The target is Endonuclease III.

Target sequence: MPIEIDEVIERLKEEYTDKKTAVMEVSENKDPFMVLISCILSLRTKDEVTAQAAKRLFELAKTPREMLDLDLEEIERAIYPVGFYRKKASQIKEISRELIERYNSKVPDELDELLKLKGVGRKTANIVITIGYGKPGIAVDTHVHRISNRLGLVKTKSPEETELALREILPDKYWIILNDLLVMHGQTICTPISPKCSICPITAYCERVGVDRWR

Starting nanobody, numbered sequentially along its chain: QVQLQESGGGLVQAGGSLRLSCAASGTILSFFIVGWYRQAPGKEREFVATIYFNGVTLYADSVKGRFTISRDNAKNTVYLQMNSLKPEDTAVYYCAVLGLYSFGGILMVLYWGQGTQVTVSS

Predicted complex (target, then binder):
Amino acid sequence: MPIEIDEVIERLKEEYTDKKTAVMEVSENKDPFMVLISCILSLRTKDEVTAQAAKRLFELAKTPREMLDLDLEEIERAIYPVGFYRKKASQIKEISRELIERYNSKVPDELDELLKLKGVGRKTANIVITIGYGKPGIAVDTHVHRISNRLGLVKTKSPEETELALREILPDKYWIILNDLLVMHGQTICTPISPKCSICPITAYCERVGVDRWR
Amino acid sequence: QVQLQESGGGLVQAGGSLRLSCAASGTILSFFIVGWYRQAPGKEREFVATIYFNGVTLYADSVKGRFTISRDNAKNTVYLQMNSLKPEDTAVYYCAVLGLYSFGGILMVLYWGQGTQVTVSS
């Protein structure tokens, strides 16, 4: 165990504030295809826009075959105004073709296979693994990357390197909880500029690597 | 493989009590938001109670004051104590483990339990 990870987690848990609105509404279905498509729609797009776009699109098509059978413009109209909607529509249609032709119309449950799908990066693949299939995964974003390096937990230059490093040094039981807590921590305390180290609940475990000024 | 096992359901007279349990294997429940949901015949599944990984709890208005959600970390188990039961509490009760990821403000359920029947006779 590289640092006192259990203590870090416990202290971060105590700082977390409840997301009341999100708790009242939960997904009824963990269909990996719908998870994959929803994740693609959400990239660089507000949550409200994503939700409405996903709803409209899934009223038209819920399977790779149904999605491939829609023409490109039908998909574009359904997902507008999602960010980069023309590119995303093209990507969704091509992914649907790939799933049919190479994966028997099923979304792969292995990270390496998901990465072969058009435009699917490690973050999207890890979300499909975790939410779609209930397997351990860690979707490293800029918050997790920044904080993992600041803590001295890893020494890496990209979110992808950070994911690989964390997978190597942490037992998989820590992956989801640490990811969730570090995203929240990065939004509130360990911000990109001038982190609030004076009130940080885990400052005693932090090397402050690359942190020259803080408040 | 993660498995959630609900137990403690059954038939009870109005005004009675039941305690539901949700025991997990393959995961650590204290790392997640854990909730109880219920579905009566012919109705949509509805929220009952939630316990957050930091211990904060929330309840549906219809069960406040009567139901209590709690967690025993040593047993990796979440409980729903149901007191002053009413016929309208009759439903299949489901344990759910929730991640923090959301798309459009909807929490994504990582794992659902199989459900346990609660029947409250008048």

Nothing here is measured in an assay: every structure and every effect on binding is a model's prediction.

## Mutant 1: positions 53, 54 and 107

Giving the nanobody tyrosine in place of Phe53, threonine in place of Asn54 and isoleucine in place of Leu107 is predicted to impair binding severely. In the starting design, Phe53 in CDR2 rests against target Lys13, Tyr16, Ile177 and Leu181, while Asn54 only grazes the surface. Leu107 in CDR3 forms backbone hydrogen bonds with target Glu25 and Ser27. The mutant has no reliable modelled complex, and no single mutation can be blamed.

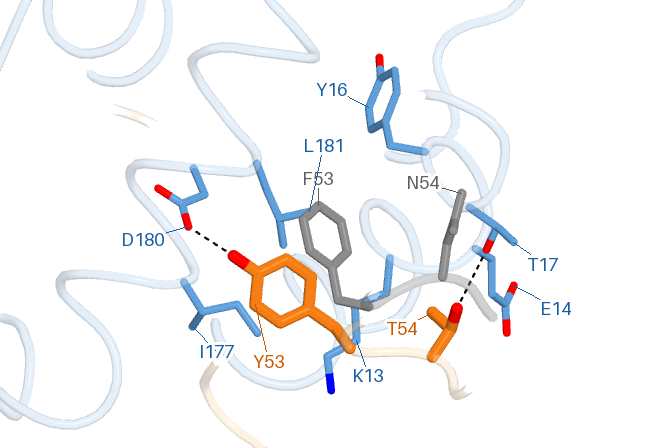
Tyrosine in place of Phe53 and threonine in place of Asn54, with old side chains gray, new ones orange and target residues, including Lys13, Tyr16 and Ile177, blue. The close-ups each come from a single predicted structure, whose polar contacts are dashed; the text follows the consensus of the predictions, so the two can differ.

## Mutant 2: position 32

Tryptophan in place of Phe32 brings a large predicted loss. The original CDR1 ring lies against target Ile176, and the mutant cannot be placed with confidence. The larger indole may not fit there.

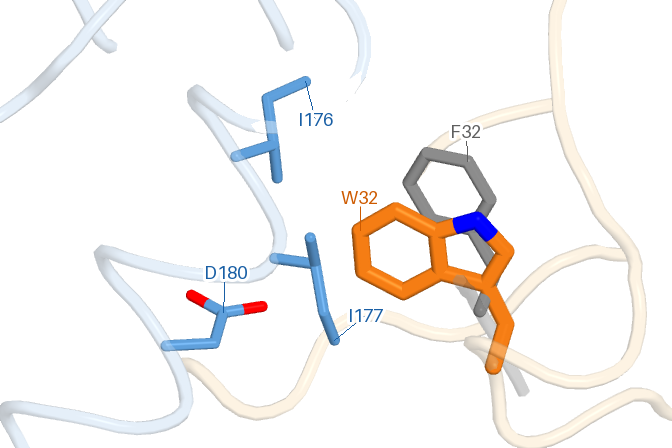
Tryptophan in place of Phe32, with target Ile176, Ile177 and Asp180.

## Mutant 3: positions 54, 104 and 108

Glutamate in place of Asn54, proline in place of Gly104 and valine in place of Met108 are together predicted to be very harmful. Gly104 originally shares a backbone hydrogen bond with target Asp47, and Met108 contacts target Ser27 and Ile131. Proline could distort CDR3, but with three mutations and no dependable structure, this is conjecture.

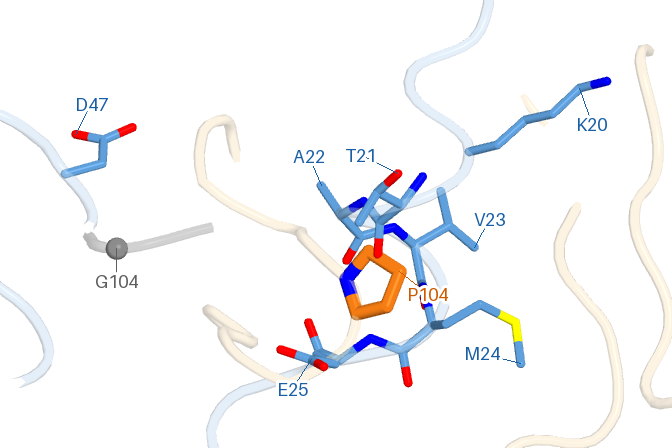
Proline in place of Gly104, laid onto the earlier design's pose, with target Lys20 to Glu25 and Asp47.

## Mutant 4: positions 109 and 111

Histidine in place of both Val109 and Tyr111 is predicted to diminish binding sharply. The valine covers target Val26, and the tyrosine hydrogen-bonds to the backbone of target Gly134. Histidine may reproduce neither interaction, although the mutant's placement is too uncertain to tell.

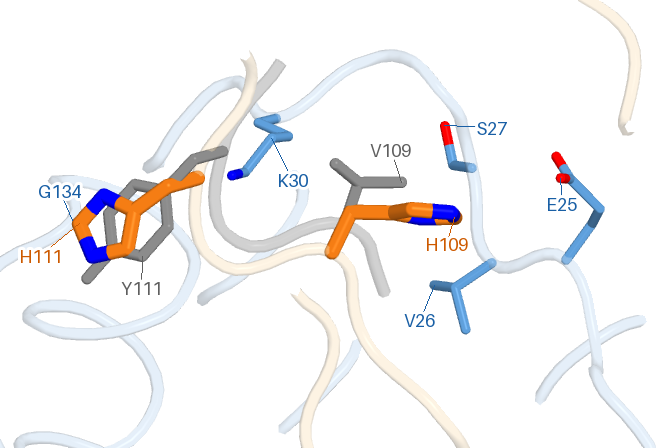
Histidine in place of Val109 and Tyr111, with target Val26, Lys30 and Gly134.

## Mutant 5: positions 58 and 100

Tyrosine in place of Leu58 with asparagine in place of Leu100 is predicted to improve binding, making this the best design so far. Whereas Leu58 only brushes target Val23, Tyr58 lies against target Lys19. Asn100 gives up leucine's contact with target Tyr16 but stays against target Asp180, whose carboxylate plausibly prefers a polar neighbor. Either mutation may carry the gain, which comes despite binder Tyr101 losing its hydrogen bond to target Asn179.

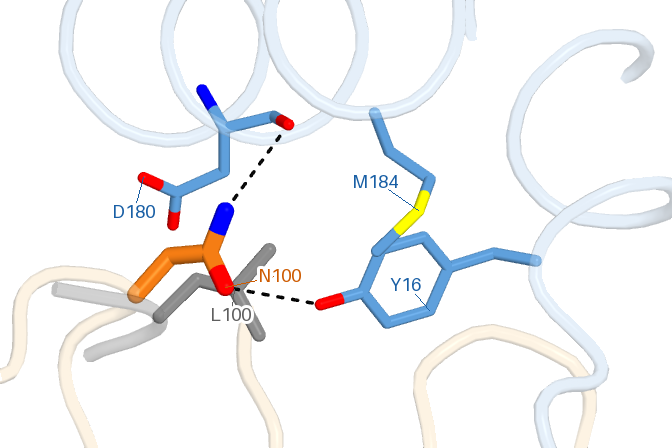
Asparagine in place of Leu100, with target Tyr16, Asp180 and Met184.

## Mutant 6: positions 56 and 58

Isoleucine in place of Val56 with lysine in place of Tyr58 is predicted to be harmful, so neither is kept. Position 56 makes no lasting contact in either form. Lys58 trades the ring's packing against target Lys19 for a salt bridge to target Asp18, while binder Arg45 loses its bridge to target Glu28 and binder Tyr111 its hydrogen bond to target Gly134. The new charge pair apparently does not compensate.

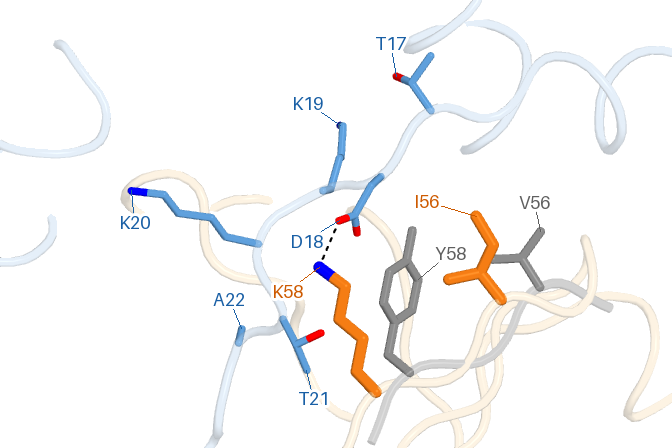
Lysine in place of Tyr58 and isoleucine in place of Val56, with target Asp18, Lys19 and Lys20.

## Mutant 7: positions 98 and 111

Tryptophan in place of Leu98 with asparagine in place of Tyr111 gives a large predicted loss. Beforehand, Leu98 lightly touches target Val26 and Tyr111 engages target Gly134; afterwards, no credible complex emerges. Crowding by tryptophan or the shorter reach of asparagine could be responsible.

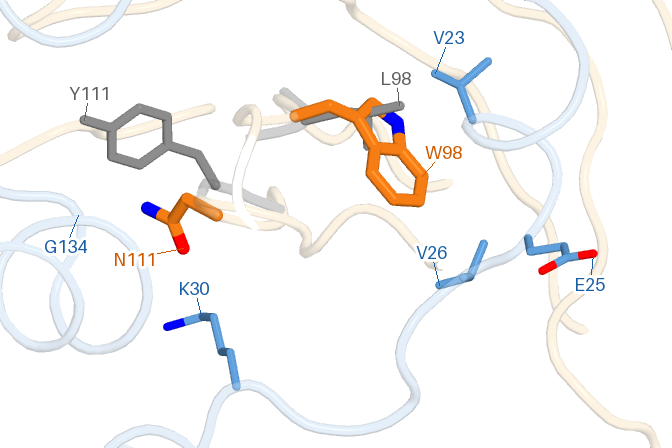
Tryptophan in place of Leu98 and asparagine in place of Tyr111, with target Val23, Val26 and Gly134.

## Mutant 8: positions 31, 32 and 108

Leucine in place of Phe31, tyrosine in place of Phe32 and glutamine in place of Met108 are jointly predicted to be helpful, and all are carried forward. Leu31 retains the contacts with target Lys173, Tyr174 and Ile177, and Tyr32 the contact with target Ile176. Gln108 stays on target Ile131 but leaves target Ser27, which now hydrogen-bonds to the backbone of binder Val109. Binder Ser30 loses its hydrogen bond to target Lys13. These small exchanges do not clearly explain the gain.

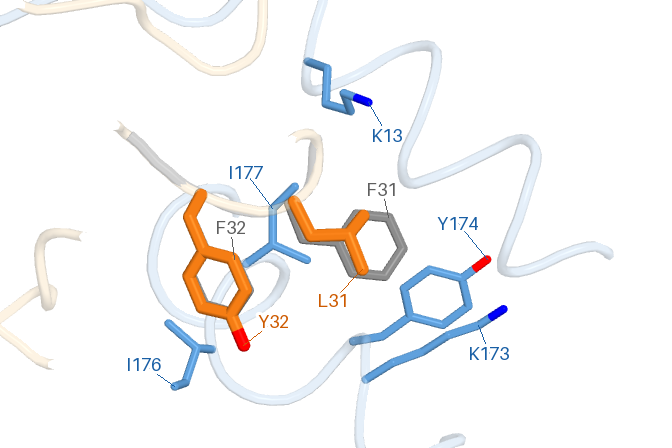
Leucine in place of Phe31 and tyrosine in place of Phe32, with target Lys173, Tyr174, Ile176 and Ile177.

## Mutant 9: position 106

Arginine in place of Ile106 is predicted to boost binding and joins the best design so far. Arginine preserves the packing against target Val26 and Ser27, adding a salt bridge to target Glu25 and a hydrogen bond to the backbone of target Val26. Its long stem seems to replace isoleucine while its charged tip finds new partners, outweighing the hydrogen bonds that binder Val109 and Trp112 no longer make to target Ser27.

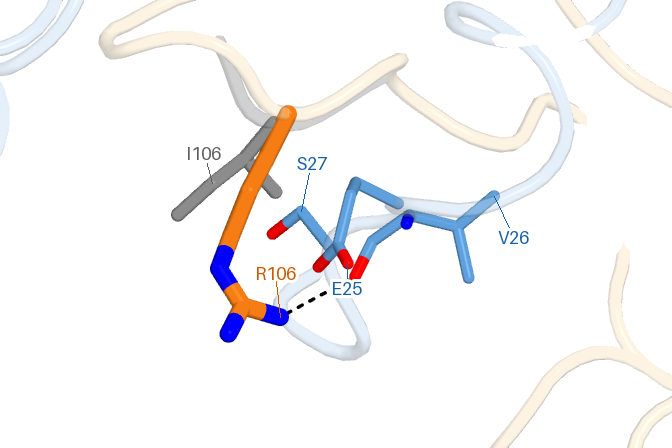
Arginine in place of Ile106, with target Glu25, Val26 and Ser27.

## Mutant 10: positions 58, 101 and 104

Glycine in place of Tyr58, methionine in place of Tyr101 and aspartate in place of Gly104 are predicted to impair binding and are not retained. Gly58 forfeits the ring's contacts, by now with target Asp18 and Lys20. Met101 keeps target Ile127 and Ile131 but exchanges Ala139 for Thr130 and Ile176, and Asp104 grazes the like-charged target Asp47. The nanobody shifts, losing framework contacts with target Val23 and Met24. Any of the three mutations could contribute.

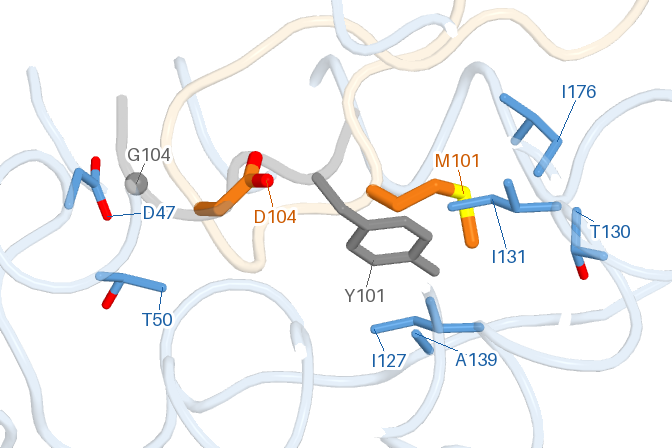
Methionine in place of Tyr101 and aspartate in place of Gly104, with target Asp47, Ile127 and Ile131.

## Mutant 11: positions 107 and 108

Proline in place of Leu107 with methionine in place of Gln108 is predicted to be very harmful. Pro107 keeps the backbone hydrogen bond with target Ser27 but loses the one with target Glu25, as expected of a residue without an amide hydrogen. Binder Tyr37 also loses its hydrogen bond to target Val23. Met108 keeps target Ile131 and adds target Val35, so proline is the likelier cause, although it is not tested alone.

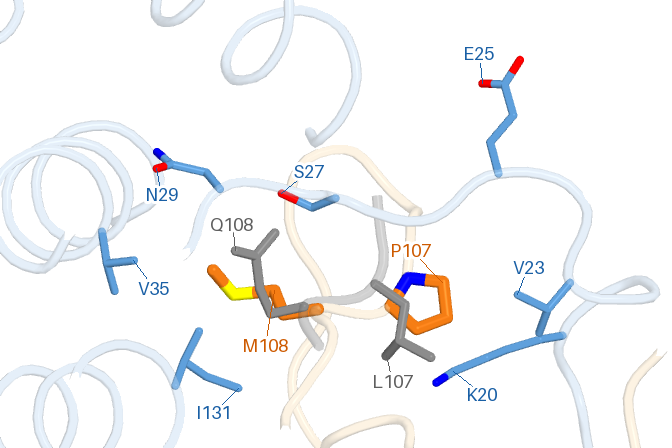
Proline in place of Leu107 and methionine in place of Gln108, with target Glu25, Ser27, Val35 and Ile131.

## Mutant 12: positions 53, 105 and 110

With leucine in place of both Phe53 and Gly105, and tyrosine in place of Leu110, the predicted loss is large. Leu53 holds target Lys13 and Tyr16 but no longer reaches target Ile177 and Leu181. Leu105, like glycine, only skims the target, and Tyr110 preserves the existing contacts. Elsewhere, the salt bridge from binder Arg106 to target Glu25 disappears, as does the hydrogen bond from binder Tyr52 to target Asp18. Both the hydrophobic and the polar losses may matter.

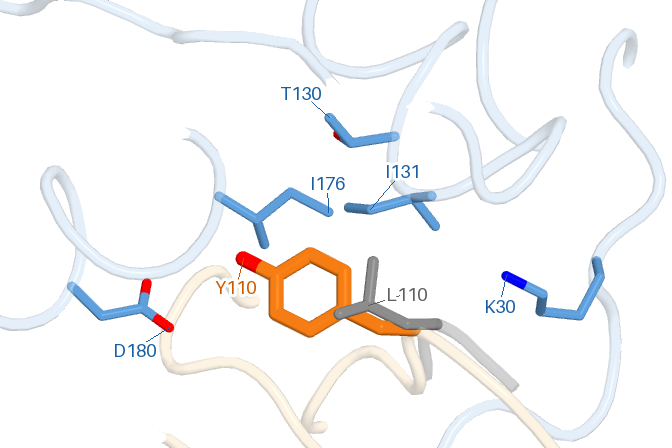
Tyrosine in place of Leu110, with target Lys30, Thr130, Ile131 and Ile176.

## Mutant 13: position 105

Arginine in place of Gly105 is predicted to diminish binding greatly. Although it brushes target Glu25, Asp47 and Glu48, it forms no salt bridge. Binder Arg106 and Tyr52 lose the same interactions as in the mutant carrying Leu105, suggesting that a bulky side chain here, charged or not, disturbs how the loop sits.

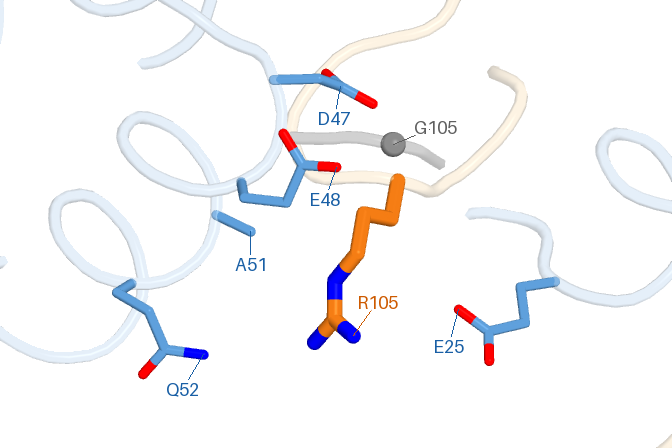
Arginine in place of Gly105, with target Glu25, Asp47 and Glu48.

## Mutant 14: positions 58, 104 and 107

Lysine in place of both Tyr58 and Gly104, with tryptophan in place of Leu107, is predicted to impair binding severely. In the best design so far, Tyr58 contacts target Asp18 and Lys20, Gly104 lies near target Asp47, and Leu107 fits against target Ala22 and Val23. The mutant yields no trustworthy complex, and the three effects cannot be separated.

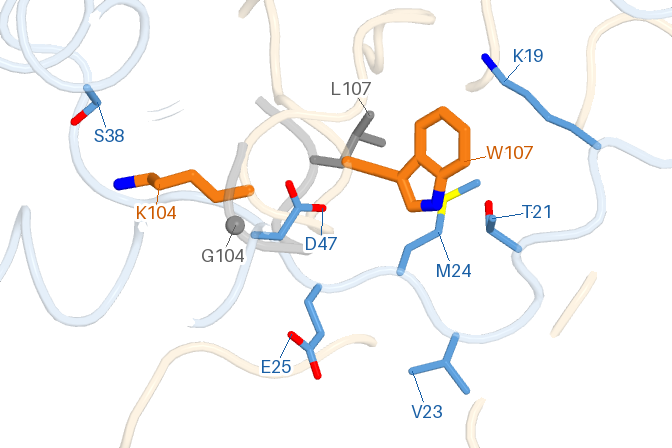
Tryptophan in place of Leu107 and lysine in place of Gly104, with target Val23, Glu25 and Asp47.

## Mutant 15: position 104

Lysine in place of Gly104 alone produces a large predicted loss. The glycine lightly touches target Asp47, Thr50 and Ala51, whereas the mutant finds no convincing placement, so this mutation could suffice to explain the preceding result. Mutants with proline or aspartate here also fare poorly, albeit alongside other mutations, which suggests a need for glycine's size or flexibility.

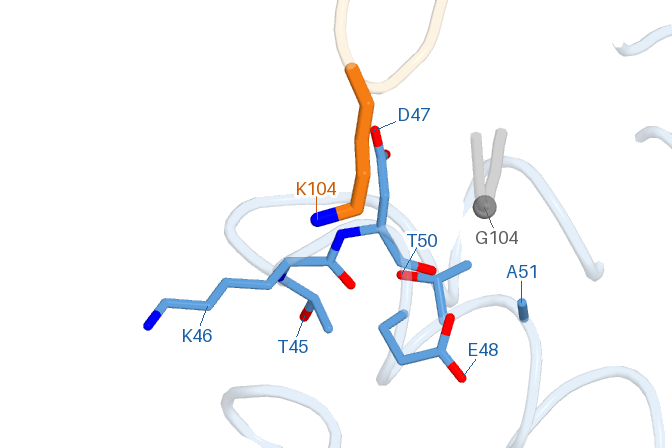
Lysine in place of Gly104, laid onto the earlier design's pose, with target Asp47, Thr50 and Ala51.

## Mutant 16: positions 53, 100 and 108

Tryptophan in place of Phe53, leucine in place of Asn100 and arginine in place of Gln108 are predicted to be very harmful together. Trp53 hydrogen-bonds to target Thr17 but abandons target Tyr16, Ile177 and Leu181. Leu100 takes up the latter two and bonds to target Asp180 through its backbone, replacing asparagine's side-chain bond, while Arg108 forms a salt bridge to the same aspartate. However, the nanobody shifts, and its Tyr37 and Phe47 lose contacts with target Val23. This displacement probably costs more than the new contacts return.

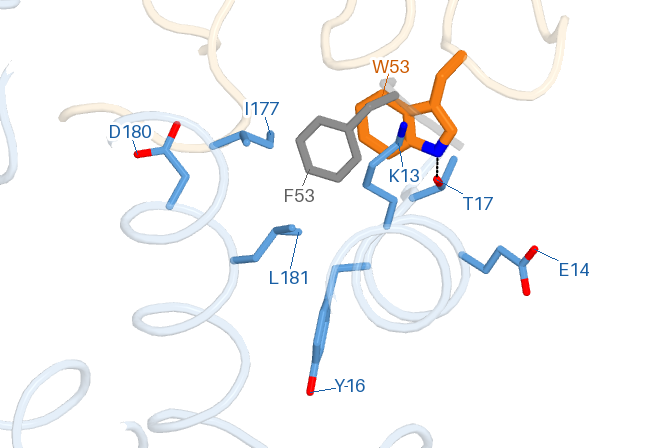
Tryptophan in place of Phe53, with target Lys13, Tyr16, Thr17, Ile177 and Leu181.

## What the predictions favor

The best design overall is mutant 9, a large predicted gain over the start. It carries the new residues Leu31, Tyr32, Tyr58, Asn100, Arg106 and Gln108, of which only Arg106 is tested alone.

Final sequence: QVQLQESGGGLVQAGGSLRLSCAASGTILSLYIVGWYRQAPGKEREFVATIYFNGVTYYADSVKGRFTISRDNAKNTVYLQMNSLKPEDTAVYYCAVLGNYSFGGRLQVLYWGQGTQVTVSS

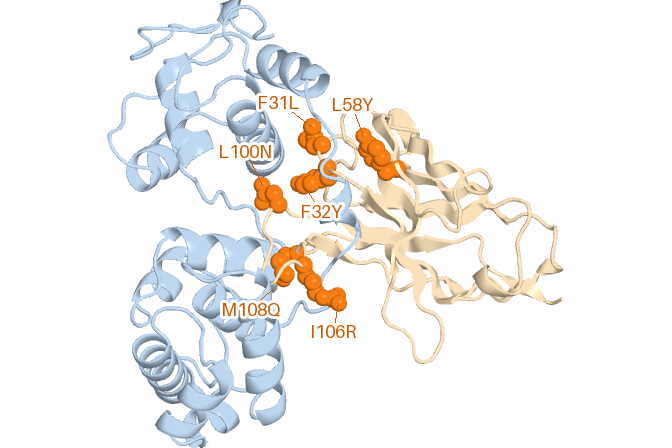
The final complex, with the target pale blue, the nanobody pale orange and the mutated side chains as orange spheres.

The predictions favor a binder that grips the target from Val23 to Ser27, using the backbone of its Leu107, its framework aromatics Tyr37, Phe47 and Trp112, and an arginine at 106 to reach target Glu25. Hydrophobic packing extends the interface: binder Phe53 spans target Tyr16, Ile177 and Leu181, and binder Tyr101, Phe103 and Leu110 cover the patch around target Ile127 and Ile131. Tyrosine appears to suit binder position 58, leucine 31, a single aromatic ring 32, and neutral amides 100 and 108.

The predictions argue directly against tryptophan at binder position 32, lysine at 104 and arginine at 105, favoring glycine at the latter two. Less directly, they discourage replacing binder Phe53, Leu107 or Tyr111, and adding salt bridges at the expense of established contacts.